# A helical minibinder against Helicobacter single-stranded DNA-binding protein

The target, single-stranded DNA-binding protein from Helicobacter: MNKVILIGNLTKEVEIRQLTSGSIVGNMSLAVNRHFVRTDGTKDSEVCYIDLAVYGKSAELCKQWLVKGSKVCVEGRLVYQQWQTQSGEKRSKHVVSVEKVEFLGSPNANNGNAEENNTKVVNPQVETQIDFGFSDEIPF

The starting binder, 77 residues long: SYTEEAEEDFLILTVMLAGGSPEARREAKKLIRAIVKNPRLLRLFGEWLRRNRKNIEEHVMRAIMEIYREVRAELAQ

This is the structural model for those sequences.
């Protein structure tokens, strides 16, 4: 099982990247605070930072409605990206691939209900095809 | 450069399919369609996949192949 649920505040505005296809990706960064009491009774806190990726209409809505400091709840999957550059350098990064966003707070509003619209429907029930030996267009 | 930008798109494609949401899959299919229609992008994609095969989870690779076949079938109509 790979499921991540986070509540936190955006550290910057949503960055939009348009892919060659015209597809849209929104990149966000979240600050997640944890407050706790130490064994000796003193209060303390810590912050975790994590990058998020949202796609398509969800990315557009995030750009439209969220600003630096906006509070959100996100649900998604943790993805560990690894790749090798053309020069042979190995790179890696963790990102949360967002499935659902709930808008929790803004300076102007007391609501956070657009997340149900982000849980859009519809995915065909895709049959898995296993096709060995399909070759010259996919080169491994 | 053109190649660097293309490879960033290829990387984003693997993230979209690793997450597995229906919305992400729709966006991934649009990108694969664009790649298939462009011989230069398709060649770069093949080279990039070969270079990064060990770094791509099996379920992601399977999704890429499945979508590729869907796109090829649609273009062959």
């Amino acid at each position: 099982m790979n499921k991540v649920i986070l509540i936190g505040n955006l550290t910057k505005e949503v960055e939009i990247r348009q892919l060659t296809s015209g597809s849209i990706v929104g990149n966000m960064s979240l600050a997640v605070n944890r407050h706790f009491v130490r064994t000796d009774g003193t209060k303390d806190s810590e912050v975790c930072y994590i990058d998020l990726a949202v796609y398509g209409k969800s990315a557009e809505l995030c750009k439209q409605w969220l600003v630096k400091g906006s509070k959100v709840c996100v649900e998604g999957r943790l993805v560990y990206q690894q790749w090798q550059t053309q020069s042979g350098e190995k790179r890696s990064k963790h990102v949360v691939s967002v499935e659902k966003v709930e808008f929790l707070g803004s300076p102007n509003a007391n609501n956070g209900n657009a997340e149900e619209n982000n849980t859009k429907v519809v995915n065909p029930q895709v049959e898995t095809q296993i096709d060995f030996g399909f070759s010259d267009e996919i080169p491994f | 450069s053109y190649t660097e930008e293309a490879e960033e798109d290829f990387l984003i494609l693997t993230v979209m399919l690793a997450g597995g949401s229906p919305e992400a899959r729709r966006e991934a299919k649009k990108l694969i369609r664009a790649i298939v229609k462009n011989p230069r992008l398709l060649r770069l994609f093949g080279e990039w996949l070969r270079r990064n095969r060990k770094n791509i989870e099996e379920h992601v690779m399977r999704a890429i192949m499945e979508i590729y076949r869907e796109v090829r079938a649609e273009l062959a109509q």

The site is mostly β-strand. Binder helix 1 lies across it, with acidic side chains beside target Arg17 and hydrophobic ones against Leu19, Tyr55, Val79, Trp83 and Val95. Helix 2 covers the target around Ser21, Ser23 and Tyr55 to Ser58, while helix 3 meets the stretch from Gln82 to Gln86.

All structures and binding outcomes here are predicted, and none is measured. Each round mutates the best design so far, called the reference, and mutations are carried forward only when they improve on it.

## The central sheet and the target's tail

Round 1 makes Ala18→Glu in binder helix 1, and predicted binding is far weaker. Alanine rests against target Val79. Glutamate keeps that contact and adds a backbone hydrogen bond to target Arg77, but the binder shifts, probably because a long, charged side chain fits poorly against this hydrophobic spot.

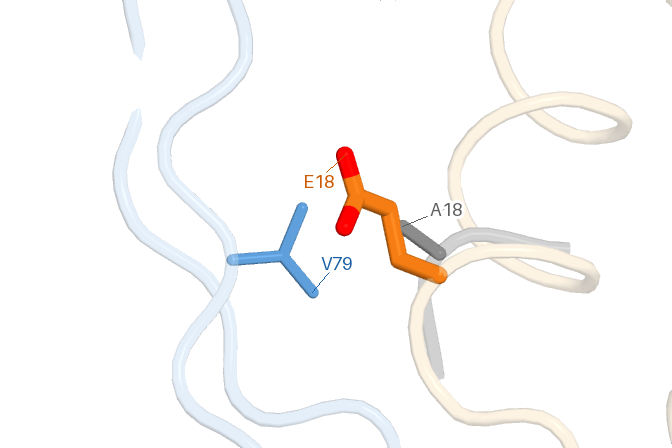
Ala18→Glu beside target Val79, with the old side chain in gray, the new one in orange and the target in blue. Only one of the repeated predictions is pictured each time, with dashes for its possible hydrogen bonds; the text counts only contacts that most of the models share.

In round 2, Glu66→Arg in helix 4 is predicted to be beneficial. The glutamate has no lasting partner, whereas arginine forms a salt bridge with Asp131 in the target's acidic tail. The pose adjusts, and binder Leu42, Phe45 and Leu49 gain contact with target Phe140, so the benefit may be both electrostatic and hydrophobic. This design becomes the reference.

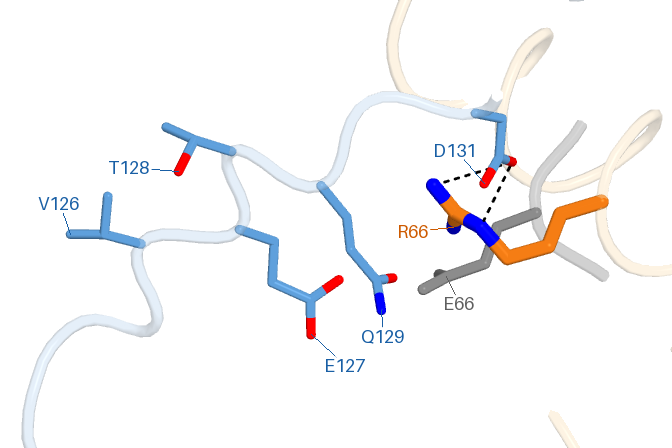
Glu66→Arg with target Val126, Glu127, Thr128, Gln129 and Asp131.

## Helices 3 and 4 and the helix 2 flank

Round 3 tries Arg51→Met, which is predicted to be neutral. Arginine hydrogen-bonds to the backbone of target Gln84 and leans on Gln86, while methionine only grazes Gln84. The arginine's contacts seem to add little, but the reference stands.

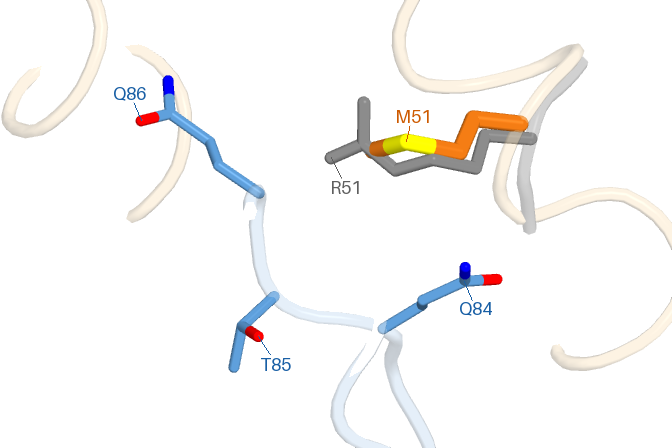
Arg51→Met with target Gln84, Thr85 and Gln86.

Round 4 combines Glu5→Asn, Phe45→Asp and Arg62→Asn, and the design is predicted to bind far more weakly. In the reference, these positions meet target Arg17, Phe140 and Phe134, respectively. The mutant cannot be placed reliably on the target, so there are no new contacts to read. A carboxylate facing Phe140 is a plausible culprit, though the three effects cannot be separated.

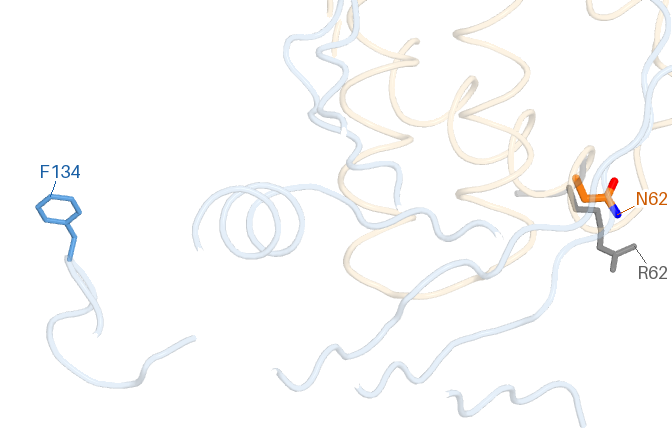
Arg62→Asn with target Phe134.

With Leu31→Phe, Glu58→Pro and Arg62→Lys in round 5, predicted binding is weaker. Phenylalanine touches target Leu19 and Ser21, as leucine does. Proline removes a negative charge near target Asp136 but may strain helix 4, and lysine trades target Phe134 for a glancing contact with Asp131. Binder Asp9 also loses its hydrogen bonds to target Thr20. No single mutation can be blamed.

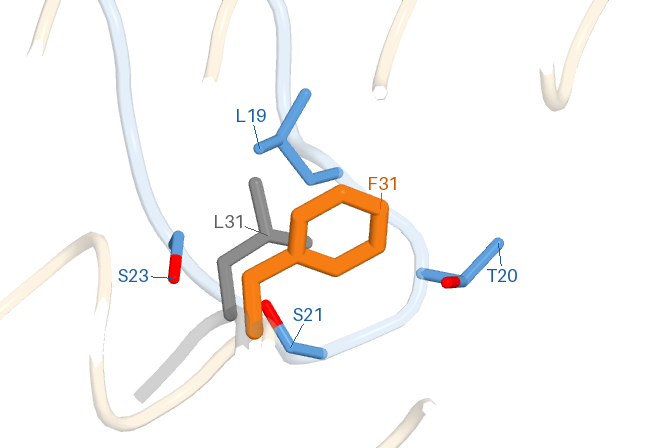
Leu31→Phe with target Leu19, Thr20, Ser21 and Ser23.

## The contact face of helix 1

Val15→Leu, in round 6, is predicted to be helpful. Both side chains sit against target Val79, Gln81 and Val95, and the longer leucine probably fills the space better. Binder Leu11 gains a backbone hydrogen bond to Gln81, while binder Arg62 leaves target Phe134. Leu15 joins Arg66 in the reference.

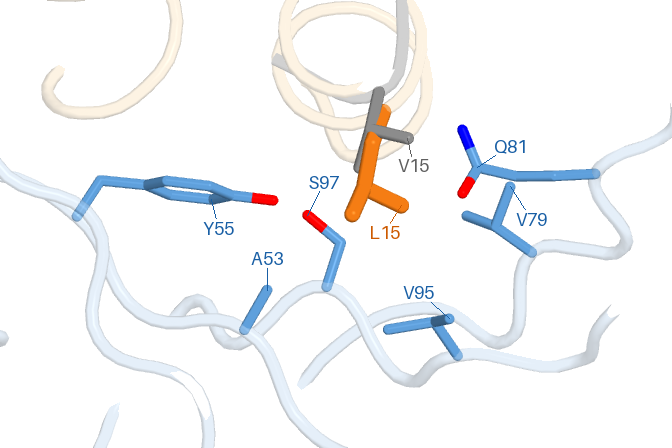
Val15→Leu among target Ala53, Tyr55, Val79, Gln81, Val95 and Ser97.

Round 7 brings Ile12→Leu, Arg26→Lys and Arg69→Val, a set predicted to be harmful. Leucine keeps target Leu19 and also reaches Arg17, position 26 has no stable partner either way, and valine loses the arginine's contact with target Phe134. Binder Asp9 again gives up its hydrogen bonds to target Thr20. Either loss could contribute, so the cause stays open.

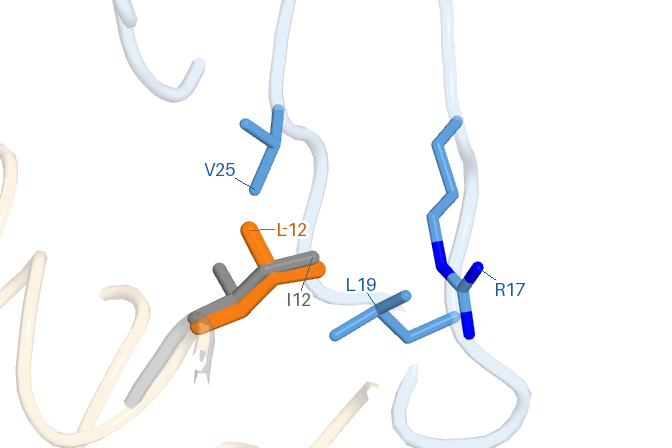
Ile12→Leu with target Arg17, Leu19 and Val25.

Round 8 makes Glu7→Trp, and the binder is predicted to bind more weakly. Glutamate touches target Gln86, and the indole covers Thr85 as well. Some contacts appear elsewhere, but binder Glu5 loses its backbone hydrogen bond to target Arg17, and binder Glu8 no longer lies against that arginine. The extra surface may come at the cost of how helix 1 is seated.

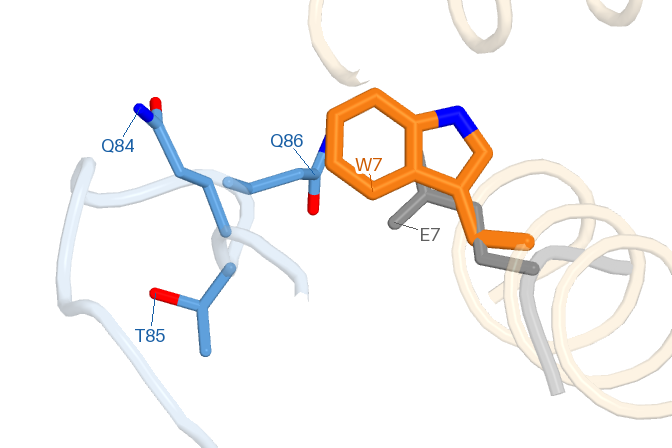
Glu7→Trp with target Gln84, Thr85 and Gln86.

## Around target Trp83 and Arg77

In round 9, Asn52→Phe is predicted to be strongly deleterious. Asparagine lies against target Trp83 and hydrogen-bonds to the backbone of Gln84. Phenylalanine holds neither contact, and helix 1 loses interactions with target Arg17 and Thr20. A nearby tryptophan might seem to invite a ring, but this position apparently suits a compact amide that can pair with the strand's backbone.

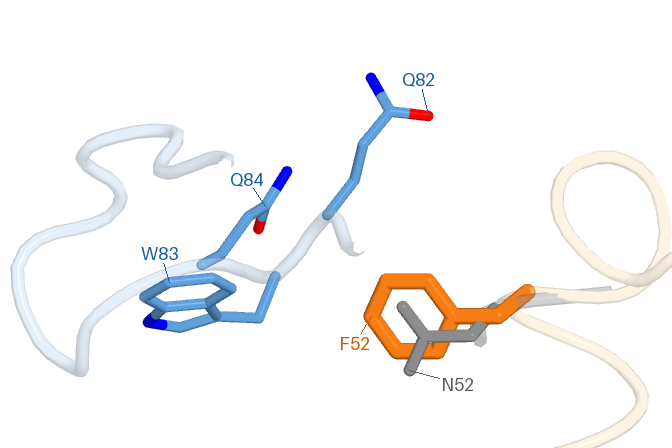
Asn52→Phe with target Gln82, Trp83 and Gln84.

His59→Arg, in round 10, leaves predicted binding about the same. Histidine has no regular target partner, and arginine brings its positive charge near target Arg77. Any repulsion seems mild, perhaps because both side chains are flexible. The reference keeps histidine.

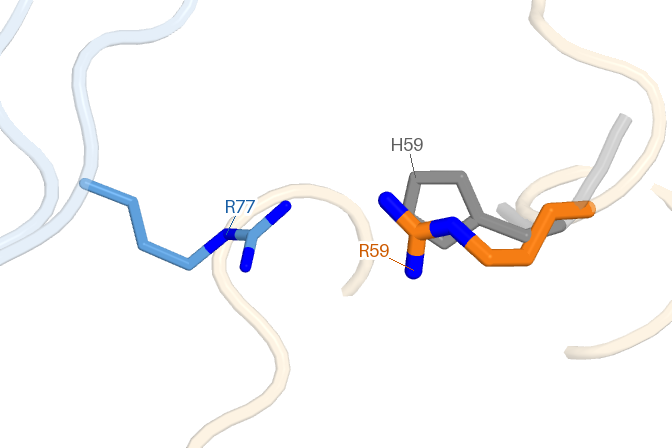
His59→Arg with target Arg77.

## Target Arg17 and the polar rim

Round 11 makes Glu8→Leu, and predicted binding is weaker. Glutamate both lies along target Arg17 and forms a salt bridge with it. Leucine preserves only the nonpolar contact. The cost could come from the missing charge or from putting a bulky hydrophobic group in polar surroundings.

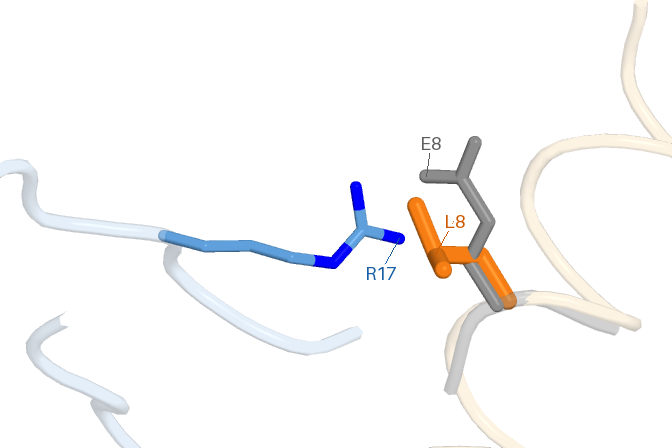
Glu8→Leu with target Arg17.

Arg51→Tyr is predicted to be harmless in round 12. The ring rests on target Gln84, replacing the arginine's hydrogen bond there and its contact with Gln86, and binder Asn55 picks up target Trp83. As with methionine, different chemistry makes little difference, and Arg51 stays.

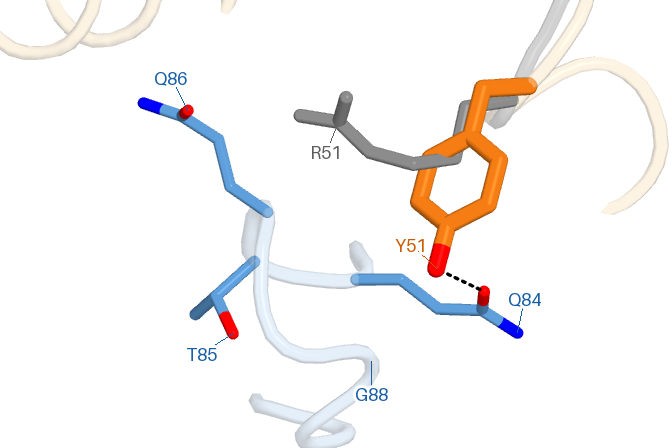
Arg51→Tyr with target Gln84, Thr85, Gln86 and Gly88.

Round 13 tries Arg26→Tyr in helix 2, with essentially no change in predicted binding. Neither side chain engages the target consistently, which probably explains the indifference. Binder Thr3 gains a contact with target Gln86, without evident benefit, and the mutation is dropped.

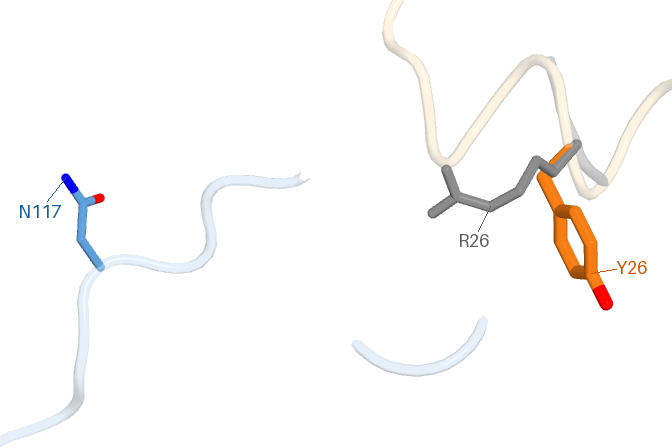
Arg26→Tyr with target Asn117.

In round 14, Glu8→Gly is predicted to be neutral. Glycine gives up the salt bridge and makes only faint contact with target Arg17. Losing the charge therefore cannot by itself explain round 11, and leucine's bulk or hydrophobicity is the likelier problem. The reference retains Glu8.

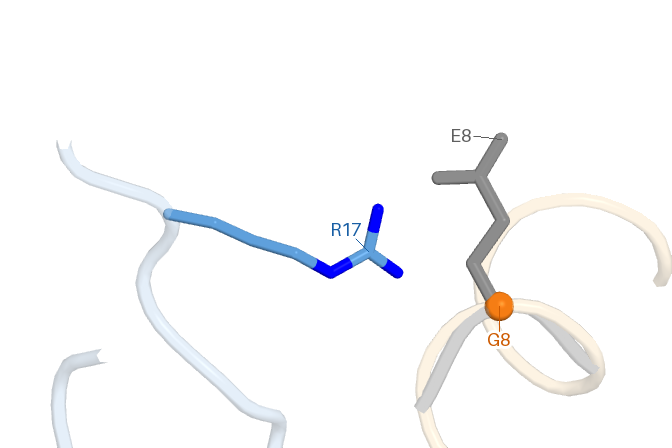
Glu8→Gly with target Arg17.

Round 15 makes Asp9→Leu, and the design is predicted to bind far more weakly. Aspartate forms a salt bridge with target Arg17, touches Leu19, and hydrogen-bonds to both the backbone and side chain of Thr20. Leucine keeps only Leu19, and binder Glu5 loses its hydrogen bond to Arg17 too. The short carboxylate appears to anchor this part of helix 1 in a way that a similarly sized hydrocarbon cannot.

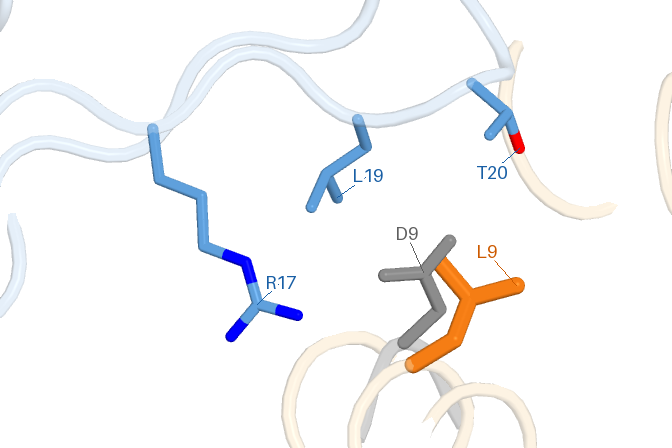
Asp9→Leu with target Arg17, Leu19 and Thr20.

Round 16 combines Glu7→Trp, Glu27→Asp and Asn55→Val, and predicted binding is stronger. Tryptophan again extends the contact with target Gln86 to Thr85. The shorter Asp27 keeps the hydrogen bond to target Ser23 but leaves Gly56, and valine takes over the asparagine's contact with target Gln82. Binder Met16 and Met61 gain target Leu19 and Ile138, respectively, while hydrogen bonds from binder Glu23 to target Ser58 and from binder Arg51 to target Gln84 disappear.

Since Trp7 alone is predicted to be harmful on the same reference, one or both of its companions presumably outweigh or accommodate it. The contacts do not show which. All three mutations are kept.

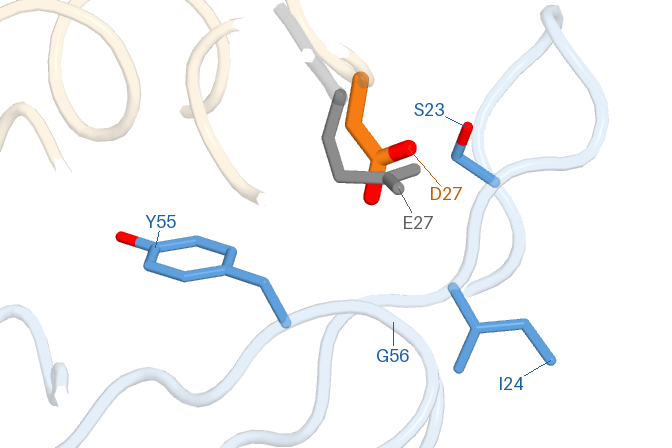
Glu27→Asp with target Ser23, Ile24, Tyr55 and Gly56.

## The whole interface

The best design carries Glu7→Trp, Val15→Leu, Glu27→Asp, Asn55→Val and Glu66→Arg. It is predicted to bind far more tightly than the starting binder, and its interface is modelled with confidence.

Its sequence: SYTEEAWEDFLILTLMLAGGSPEARRDAKKLIRAIVKNPRLLRLFGEWLRRNRKVIEEHVMRAIMRIYREVRAELAQ

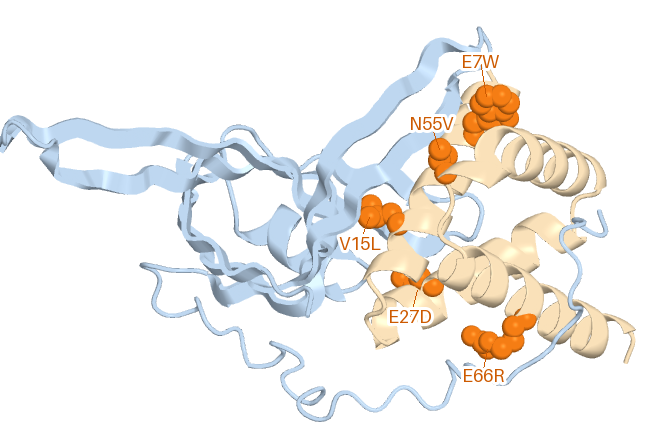
The final complex, with the target in pale blue, the binder in pale orange and side chains that differ from the start as orange spheres.

The predictions favor a binder that lays a hydrophobic helix face across the target's sheet, here made of Leu11, Ile12, Leu15, Met16 and Ala18. Leucine does better than valine at position 15, and alanine much better than glutamate at 18. Two short polar side chains appear to secure the arrangement: binder Asp9 at target Arg17 and Thr20, and binder Asn52 at target Trp83 and Gln84.

They also favor engaging the target's tail, with arginine rather than glutamate at binder position 66 and a hydrophobic surface for target Ile138 to Phe140. Binder Leu42, Phe45, Leu49, Met61, Met65 and Tyr68 supply that surface. The Arg66 salt bridge is not among the final contacts, so general charge complementarity may matter more than that particular pair.

Binder positions 26, 51 and 59 tolerate the substitutions tried singly, and Trp7 is favored only in the company of Asp27 and Val55. The predictions argue against leucine at position 8 and, more strongly, against putting charge into the hydrophobic face or exchanging the hydrogen bonds of Asp9 and Asn52 for hydrophobic bulk.